# Designing a minibinder against chorismate dehydratase

Target, chorismate dehydratase: MLFGKIDYLNLLPFHVFLKRYPLQNAVKKSIEYKKGVPSKLCKDLYYARVDAAVISSVESRRSKYKTLDFGICSKKGVKSVLVRKNSPKRLDPASMSSNMLSKILSLDGEVIIGDNALKAYLKDGKDAFYDMGEVWNAKTGLPFVFGRFTYIKNKSGYKKLVKEFLKHKIKIPRYIIENYAATRGVKSSDIKWYLNFISYKMGIKEKKSLKKFLNEAKKFNFDPK

Starting binder: MDREEKLLLFYFFAGSIMSDKQFERFRRLYKAGKYRRAYRFMQAQYVRFEAAGDKTGPSAAEREDLRRDYDKYMASEEFRRFFASDSDN

The two are predicted to dock like this:
Amino acid sequence: MLFGKIDYLNLLPFHVFLKRYPLQNAVKKSIEYKKGVPSKLCKDLYYARVDAAVISSVESRRSKYKTLDFGICSKKGVKSVLVRKNSPKRLDPASMSSNMLSKILSLDGEVIIGDNALKAYLKDGKDAFYDMGEVWNAKTGLPFVFGRFTYIKNKSGYKKLVKEFLKHKIKIPRYIIENYAATRGVKSSDIKWYLNFISYKMGIKEKKSLKKFLNEAKKFNFDPK
Amino acid sequence: MDREEKLLLFYFFAGSIMSDKQFERFRRLYKAGKYRRAYRFMQAQYVRFEAAGDKTGPSAAEREDLRRDYDKYMASEEFRRFFASDSDN
């Protein structure tokens, strides 16, 4: 089991779950080696440096990949996938899905993702940004799937792990929230508030939305080269 | 450390220090069970990784962590013995 880890707040519940999950010490150590942004993890999975990761939903469509019904989802606003208003158009090399979504939504400005986006949102306020989860929901009536659990082998091991993660809402110890708040330059209450916008179980609406998004992406001739 | 754990750490370490092309070659050896050849290839790539410095790839802090893990695990007596005579395990 060779899982690639993104150290973003939006996946913090899964990181807490993994610390408690019964894994061999060598497996736990290997997970700590493979931290990165979404684009690096896409490469690491493509070249099989890891055998599973939560990667961009656009990238997860490759025929060599298998997926589970675990994604980084938002019902409406996501607060961490943004386009800055009144700014030069700039794509974020860290996220193919966010870049494609900005094109599909015809949003002009700087694409900002992840914990830096959340921090900017809290600092500059909602009116400085388009929240791409909110814009997608307003246009389609659907939630959005930004990332998806993707694997290339060990189907039974990953199915069991994902089933256990999705079974219950993960309680995050207070000291862990405080550590992330300090390193991200946000309040602990901001993290608790932010995580309420994130869901992980991909139901019927999430799968419909991902299918619609991928069909729209084809119109833009999106090639992850 | 058991056999599975050694192979897992070896695979992750190799992936951490190699370019995409170097890792594809390593992976072919590893999947074929040619672990002795894969280990010698990793050692050669580690020398190149150290010589390259901060020009490409991991940060200085990440390089220090990888150097520490090379010395503790990859270059250890346990790992050297494990890979020295074994191509079929």
């Amino acid at each position: 089991m060779l899982f690639g880890k993104i150290d973003y707040l939006n996946l913090l519940p899964f990181h807490v779950f993994l610390k408690r999950y019964p894994l061999q010490n060598a497996v736990k150590k290997s997970i700590e080696y493979k931290k990165g942004v979404p684009s690096k993890l896409c490469k690491d999975l493509y070249y099989a440096r890891v055998d599973a990761a939560v990667i961009s939903s656009v990238e997860s469509r490759r025929s060599k990949y298998k997926t589970l019904d675990f994604g980084i989802c938002s019902k409406k606003g996501v607060k961490s996938v943004l386009v800055r208003k009144n700014s030069p158009k700039r794509l974020d090399p860290a996220s193919m899905s966010s870049n494609m979504l900005s094109k599909i939504l015809s949003l002009d400005g700087e694409v900002i993702i992840g914990d830096n986006a959340l921090k900017a949102y809290l600092k500059d306020g909602k009116d400085a940004f388009y929240d791409m989860g909110e814009v997608w929901n307003a246009k389609t009536g659907l939630p959005f799937v930004f990332g998806r659990f993707t694997y290339i082998k060990n189907k039974s091991g990953y199915k069991k792990l994902v089933k256990e993660f999705l079974k219950h809402k993960i309680k995050i110890p207070r000291y862990i929230i405080e550590n992330y708040a300090a390193t991200r330059g946000v309040k602990s209450s901001d993290i608790k508030w932010y995580l309420n916008f994130i869901s992980y179980k991909m139901g019927i609406k999430e799968k419909k939305s991902l299918k619609k998004f991928l069909n729209e992406a084809k119109k833009f001739n999106f090639d992850p080269k | 450390m058991d056999r599975e754990e050694k192979l897992l750490l070896f695979y992750f370490f190799a992936g951490s220090i190699m370019s995409d092309k170097q890792f594809e070659r390593f992976r072919r050896l590893y999947k074929a069970g040619k672990y002795r050849r894969a280990y010698r290839f990793m050692q050669a790539q580690y020398v190149r990784f150290e010589a390259a410095g901060d020009k490409t790839g991991p940060s200085a802090a990440e390089r220090e962590d990888l150097r520490r893990d090379y010395d503790k695990y990859m270059a250890s007596e346990e790992f050297r013995r494990f890979f020295a005579s074994d191509s079929d395990n």

Every structure and binding outcome here is a computed prediction, not a measurement.

## 1. L8W/D20W/F23M/D69V

Does the binder mutant L8W/D20W/F23M/D69V improve predicted binding over our baseline, the starting design?

Prediction: No, a large regression, with no reliable placement on the target. In the baseline, L8 rests against target L2, A26 and V27, and F23 against target Y47, A48 and R49. D20 and D69 form salt bridges to target R49 and K29, respectively. Added bulk and lost charge pairs could both hurt, but no swap is isolated.

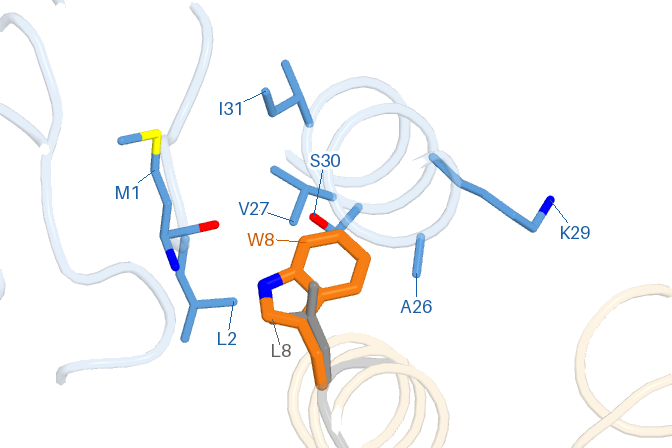
L8W overlaid on the baseline pose near target L2, A26 and V27, with the old side chain gray, the new orange and target residues blue. These views use one predicted model apiece and draw its polar contacts as dashes; the text follows the consensus of the predictions, so the two can differ.

## 2. F12Q/F23D

How is modelled binding affected by F12Q/F23D?

Prediction: Very negatively. Binder F12, on helix 1, lies against target S30, Y33 and K34, while F23 provides packing from helix 2. Both rings give way to smaller polar groups, probably sacrificing nonpolar contact, and no convincing complex emerges.

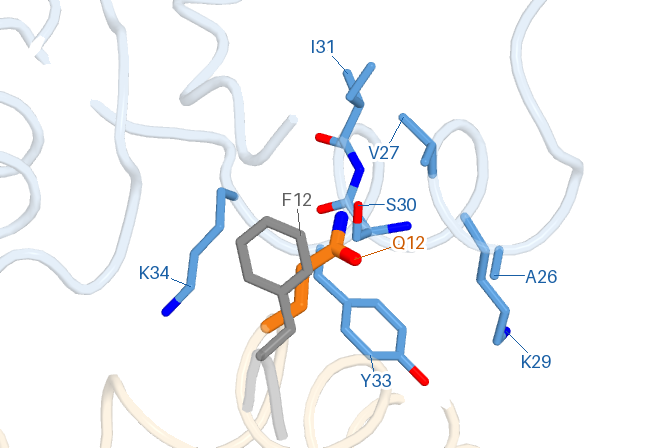
F12Q overlaid on the baseline pose near target S30, Y33 and K34.

## 3. E5R/F12N/S19E/D20I

Say we introduce E5R/F12N/S19E/D20I. Should we expect gain, loss or no real change in binding?

Prediction: A large loss. In the baseline, E5 on helix 1 touches target A26, and loop residue S19 grazes target R49. The mutant changes the charge at both and removes the F12 ring and D20 acid. Its placement is uncertain, and any swap could be responsible.

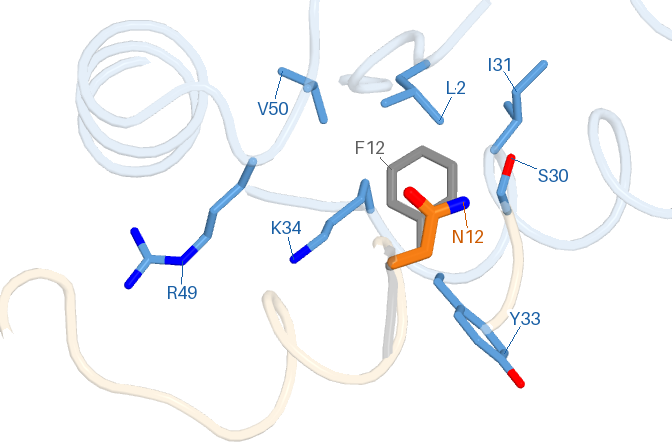
F12N overlaid on the baseline pose near target S30, Y33 and K34.

## 4. Y11F/F23Y

Is Y11F/F23Y predicted to bind more strongly than the baseline?

Prediction: No, about equivalent, so the baseline stays. Binder Y11, on helix 1, contacts target L2, A48 and R49 and hydrogen-bonds to the A48 backbone. The mutant docks differently: F11 meets target L91 and P93, while Y23 touches P93 and hydrogen-bonds to its backbone. A similar outcome can hide a different interface.

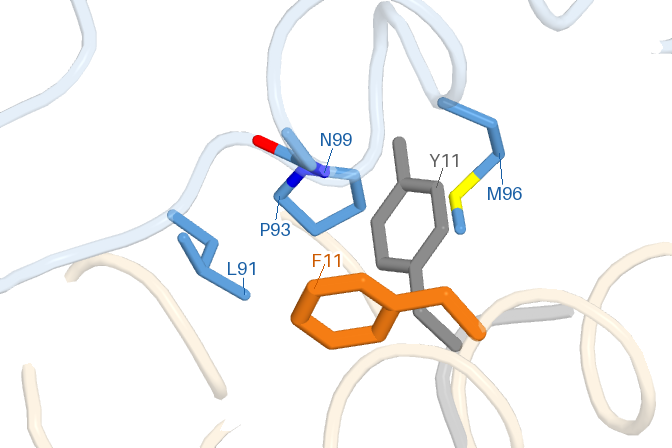
Y11F near target L91 and P93, with the baseline overlaid on the mutant's pose.

## 5. F23D

Does F23D alone improve predicted binding?

Prediction: No, a large regression, without a dependable pose. Binder F23 covers target Y47, A48 and R49. An acid near arginine may sound attractive, but this patch apparently needs a broad packing surface that short, charged aspartate cannot supply.

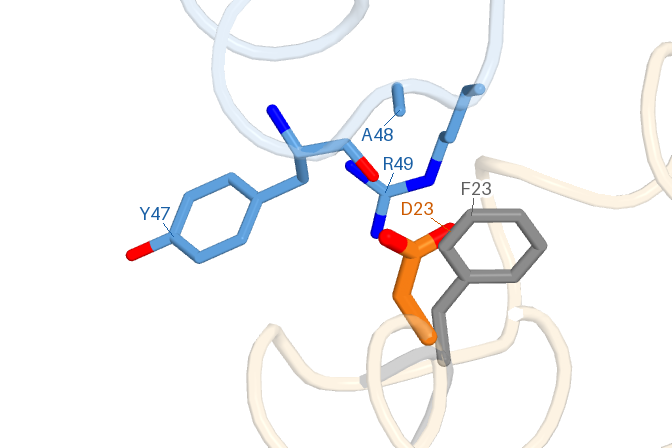
F23D overlaid on the baseline pose beside target Y47, A48 and R49.

## 6. S19D/D20Q

What does S19D/D20Q do to modelled binding?

Prediction: It harms it greatly, leaving the pose unresolved. Binder D20, on helix 2, leans on target Y47 and pairs with target R49. The swaps move the acid one position back, into the loop. Net charge is unchanged, suggesting that its location matters, though neither swap is tested alone.

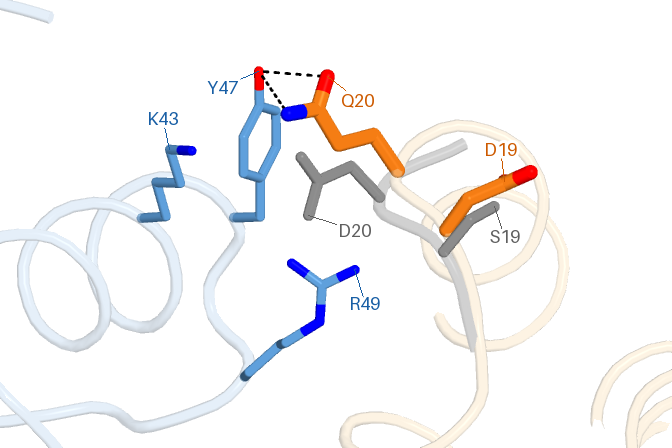
S19D/D20Q with target K43, Y47 and R49.

## 7. E5F/Y11V/E24D/R27K

Suppose we make E5F/Y11V/E24D/R27K. Gain, loss or no real change in predicted binding?

Prediction: A large loss, with no trustworthy pose. On helix 2, binder E24 and R27 touch target Y47 and A48, respectively, and their replacements keep the charge but shorten the reach. E5F brings a ring to the contact with target A26. Y11V removes both a ring and a hydroxyl, making it a plausible but unproven culprit.

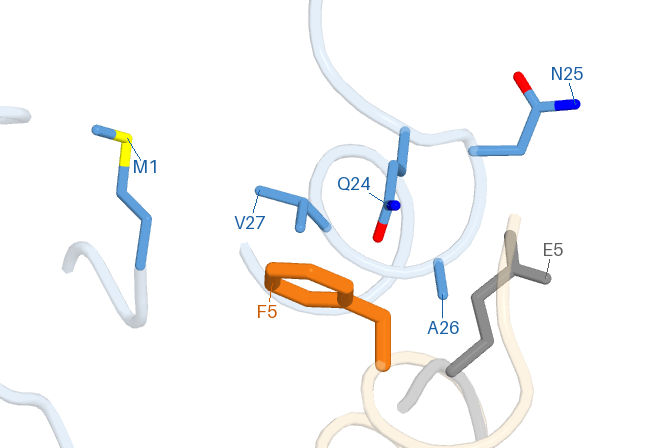
E5F overlaid on the baseline pose near target N25, A26 and V27.

## 8. D20E/R27L

Should we expect D20E/R27L to bind more strongly than the baseline?

Prediction: No, far more weakly. A longer acid may misalign binder position 20 with target R49, or leucine may poorly replace R27 against target A48. With no reliable complex to inspect, we cannot separate these explanations.

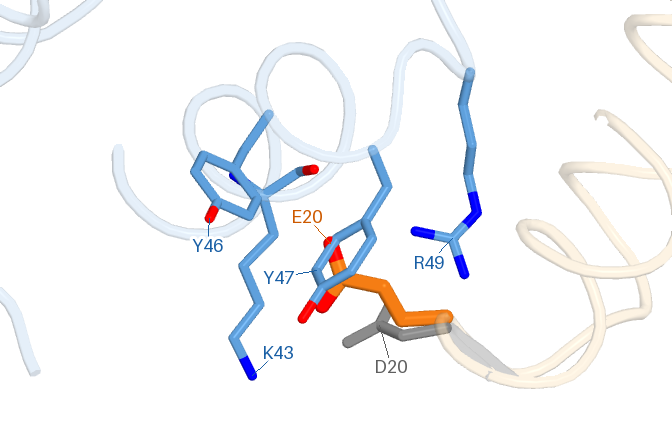
D20E overlaid on the baseline pose near target K43, Y47 and R49.

## 9. D65R

Does D65R represent an improvement in modelled binding?

Prediction: Yes, an improvement. Binder D65, on helix 4, makes no consistent target contact, whereas arginine reaches target Y33. Its long chain and flat charged tip suit an aromatic neighbour, which probably explains the gain. D65R joins the baseline.

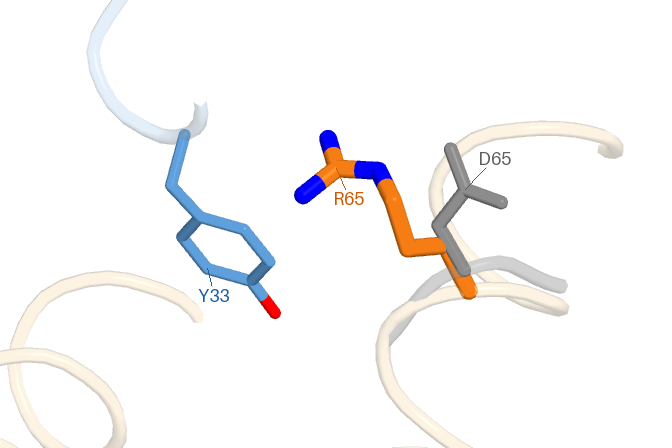
D65R beside target Y33.

## 10. F23R

How does predicted binding respond to F23R?

Prediction: Very negatively, and the binder finds no clear pose. In this baseline, F23 sits against target A48 and R49. Arginine removes the ring and would put positive charge beside positive charge. Since aspartate also fares badly, the preference seems to be for an uncharged packing surface.

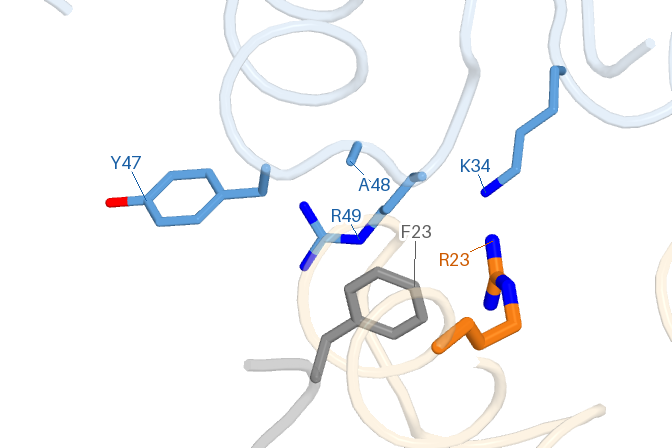
F23R overlaid on the baseline pose near target Y47, A48 and R49.

## 11. E24I/D86F

Say we build in E24I/D86F. Gain, loss or no real change in computed binding?

Prediction: Gain. Binder I24 touches target Y47 as glutamate did, and a nonpolar side chain may suit that ring better. Loop position 86 has no stable target contact before or after, and L8 loses its contact with target V27. The contacts leave the credit unsettled, and both swaps enter the baseline.

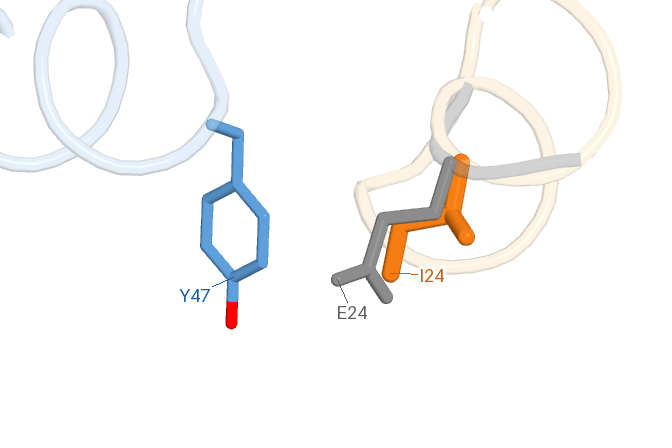
E24I beside target Y47.

## 12. F12Y

Is F12Y a stronger predicted binder than the baseline?

Prediction: No, roughly equivalent. Binder Y12 keeps target S30 and K34, trades target Y33 for L2, and hydrogen-bonds to the backbone of target F3. Binder L8 also regains target V27. The cost of burying a hydroxyl may offset these additions, and F12 stays.

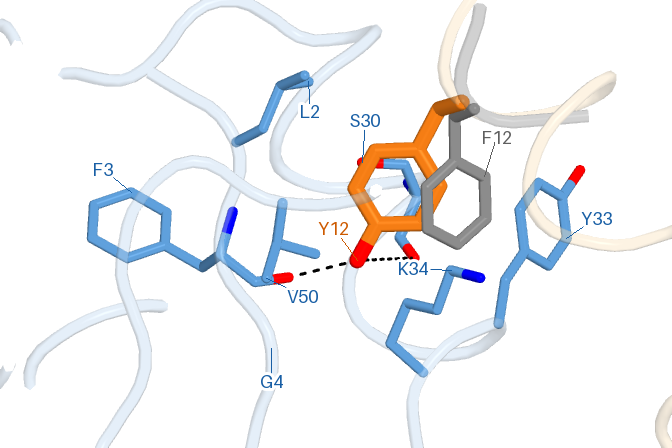
F12Y among target L2, F3, S30, Y33 and K34.

## 13. F12Q/S16Q/V47A/D69F

Does F12Q/S16Q/V47A/D69F improve predicted binding?

Prediction: No, a regression. Binder Q12 retains only target S30, while Q16, further along helix 1, takes up target Y33 and K34. On helix 4, F69 keeps aspartate's contact with target Y33 but loses the hydrogen bond. Binder position 47 has no lasting target contact either way, and L9 gains target A26. Losing the F12 ring is a likely cause, though not an isolated one.

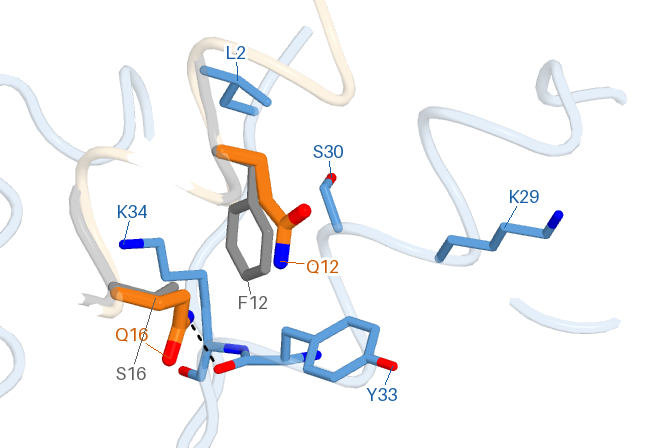
F12Q/S16Q near target S30, Y33 and K34.

## 14. E5D/S16E/S19T/D69F

How is computed binding affected by E5D/S16E/S19T/D69F?

Prediction: Positively. Where binder S16 only brushes target K34, E16 forms a salt bridge with it and contacts target Y33, despite the like charge of target D44 nearby. At binder position 5, the hydrogen bond shifts from the backbone of target N25 to that of A26, which binder L9 now touches too. T19 preserves a backbone hydrogen bond to target R49, and F69 again meets target Y33 without a hydrogen bond.

The new salt bridge may contribute, but the gain belongs to the set, and all four swaps carry forward.

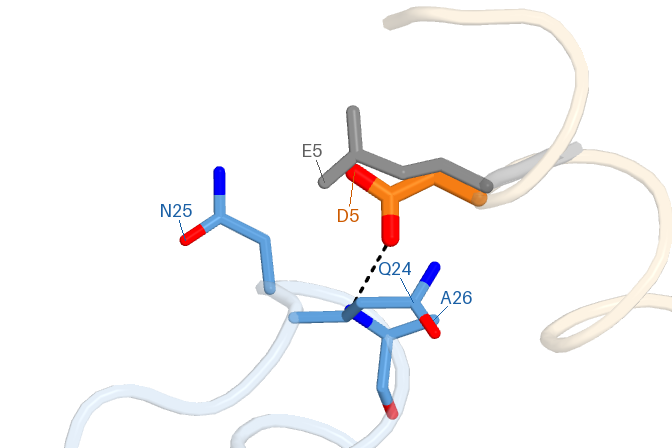
E5D beside target Q24, N25 and A26.

## 15. Y11D

Suppose we introduce Y11D. Gain, loss or no real change in modelled binding?

Prediction: A large loss. Binder Y11 spans target L2, A48 and R49 and hydrogen-bonds to the A48 backbone, whereas aspartate merely skims L2, apparently too short to fill the space. Binder R27 also leaves target A48 and lies near the like charge of target K153.

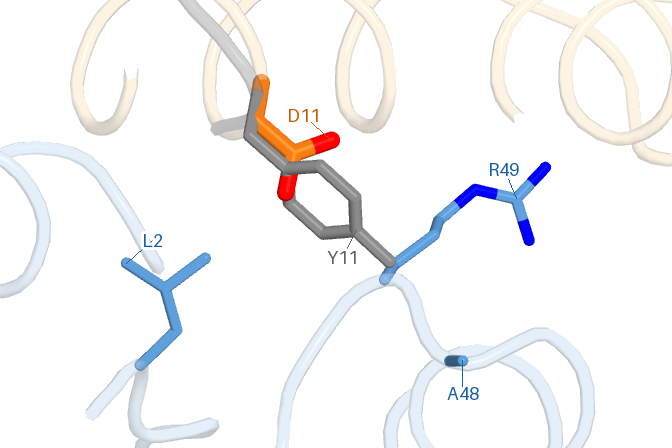
Y11D with target L2, A48 and R49.

## 16. R27E/E62Q

Is R27E/E62Q expected to bind more strongly than the baseline?

Prediction: No, far more weakly. Binder R27 touches target A48, and E62 on helix 4 touches target V37. The mutant adopts another pose in which neither replacement consistently reaches the target. Altered charges may drive the shift, but the contacts cannot tell us which swap matters.

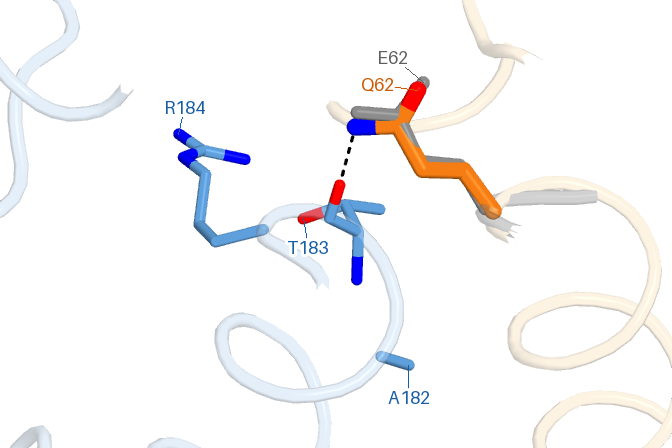
E62Q near target A182, T183 and R184, with the baseline overlaid on the mutant's pose.

## What does this target want?

The best design carries E5D/S16E/S19T/E24I/D65R/D69F/D86F. It has a confidently modelled interface and is predicted to bind far better than the start.

Final binder: MDREDKLLLFYFFAGEIMTDKQFIRFRRLYKAGKYRRAYRFMQAQYVRFEAAGDKTGPSAAERERLRRFYDKYMASEEFRRFFASFSDN

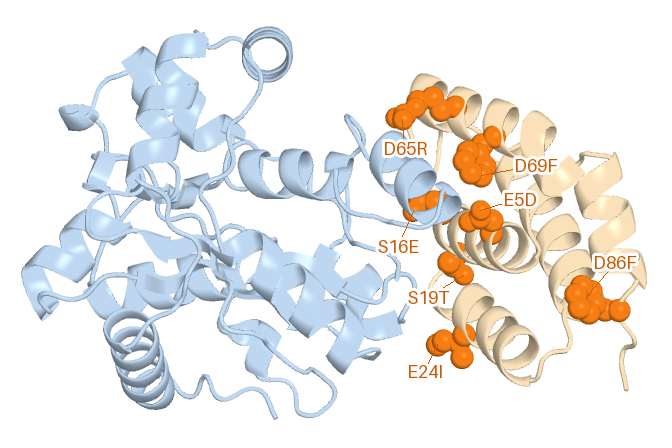
The final complex, with the target pale blue, the binder pale orange and side chains that differ from the start as orange spheres.

The predictions favor an aromatic core on the binder: Y11 against target L2, A48 and R49, F12 against target L2, S30, Y33 and K34, and F23 against target A48 and R49. Single swaps support the importance of Y11 and F23, while position 12 accepts tyrosine about equally well.

Around that core, the favored design places acids beside basic residues, E16 with target K34 and D20 with target K43 and R49. It also covers the target's tyrosines, with I24 on target Y47 and R65, L66 and F69 on target Y33. Of these, only R65 has an individually isolated benefit.

The predictions argue against aspartate at binder position 11 and either charge at 23. Less directly, from combined swaps, they also favor keeping a ring at 12, aspartate at 20 and arginine at 27.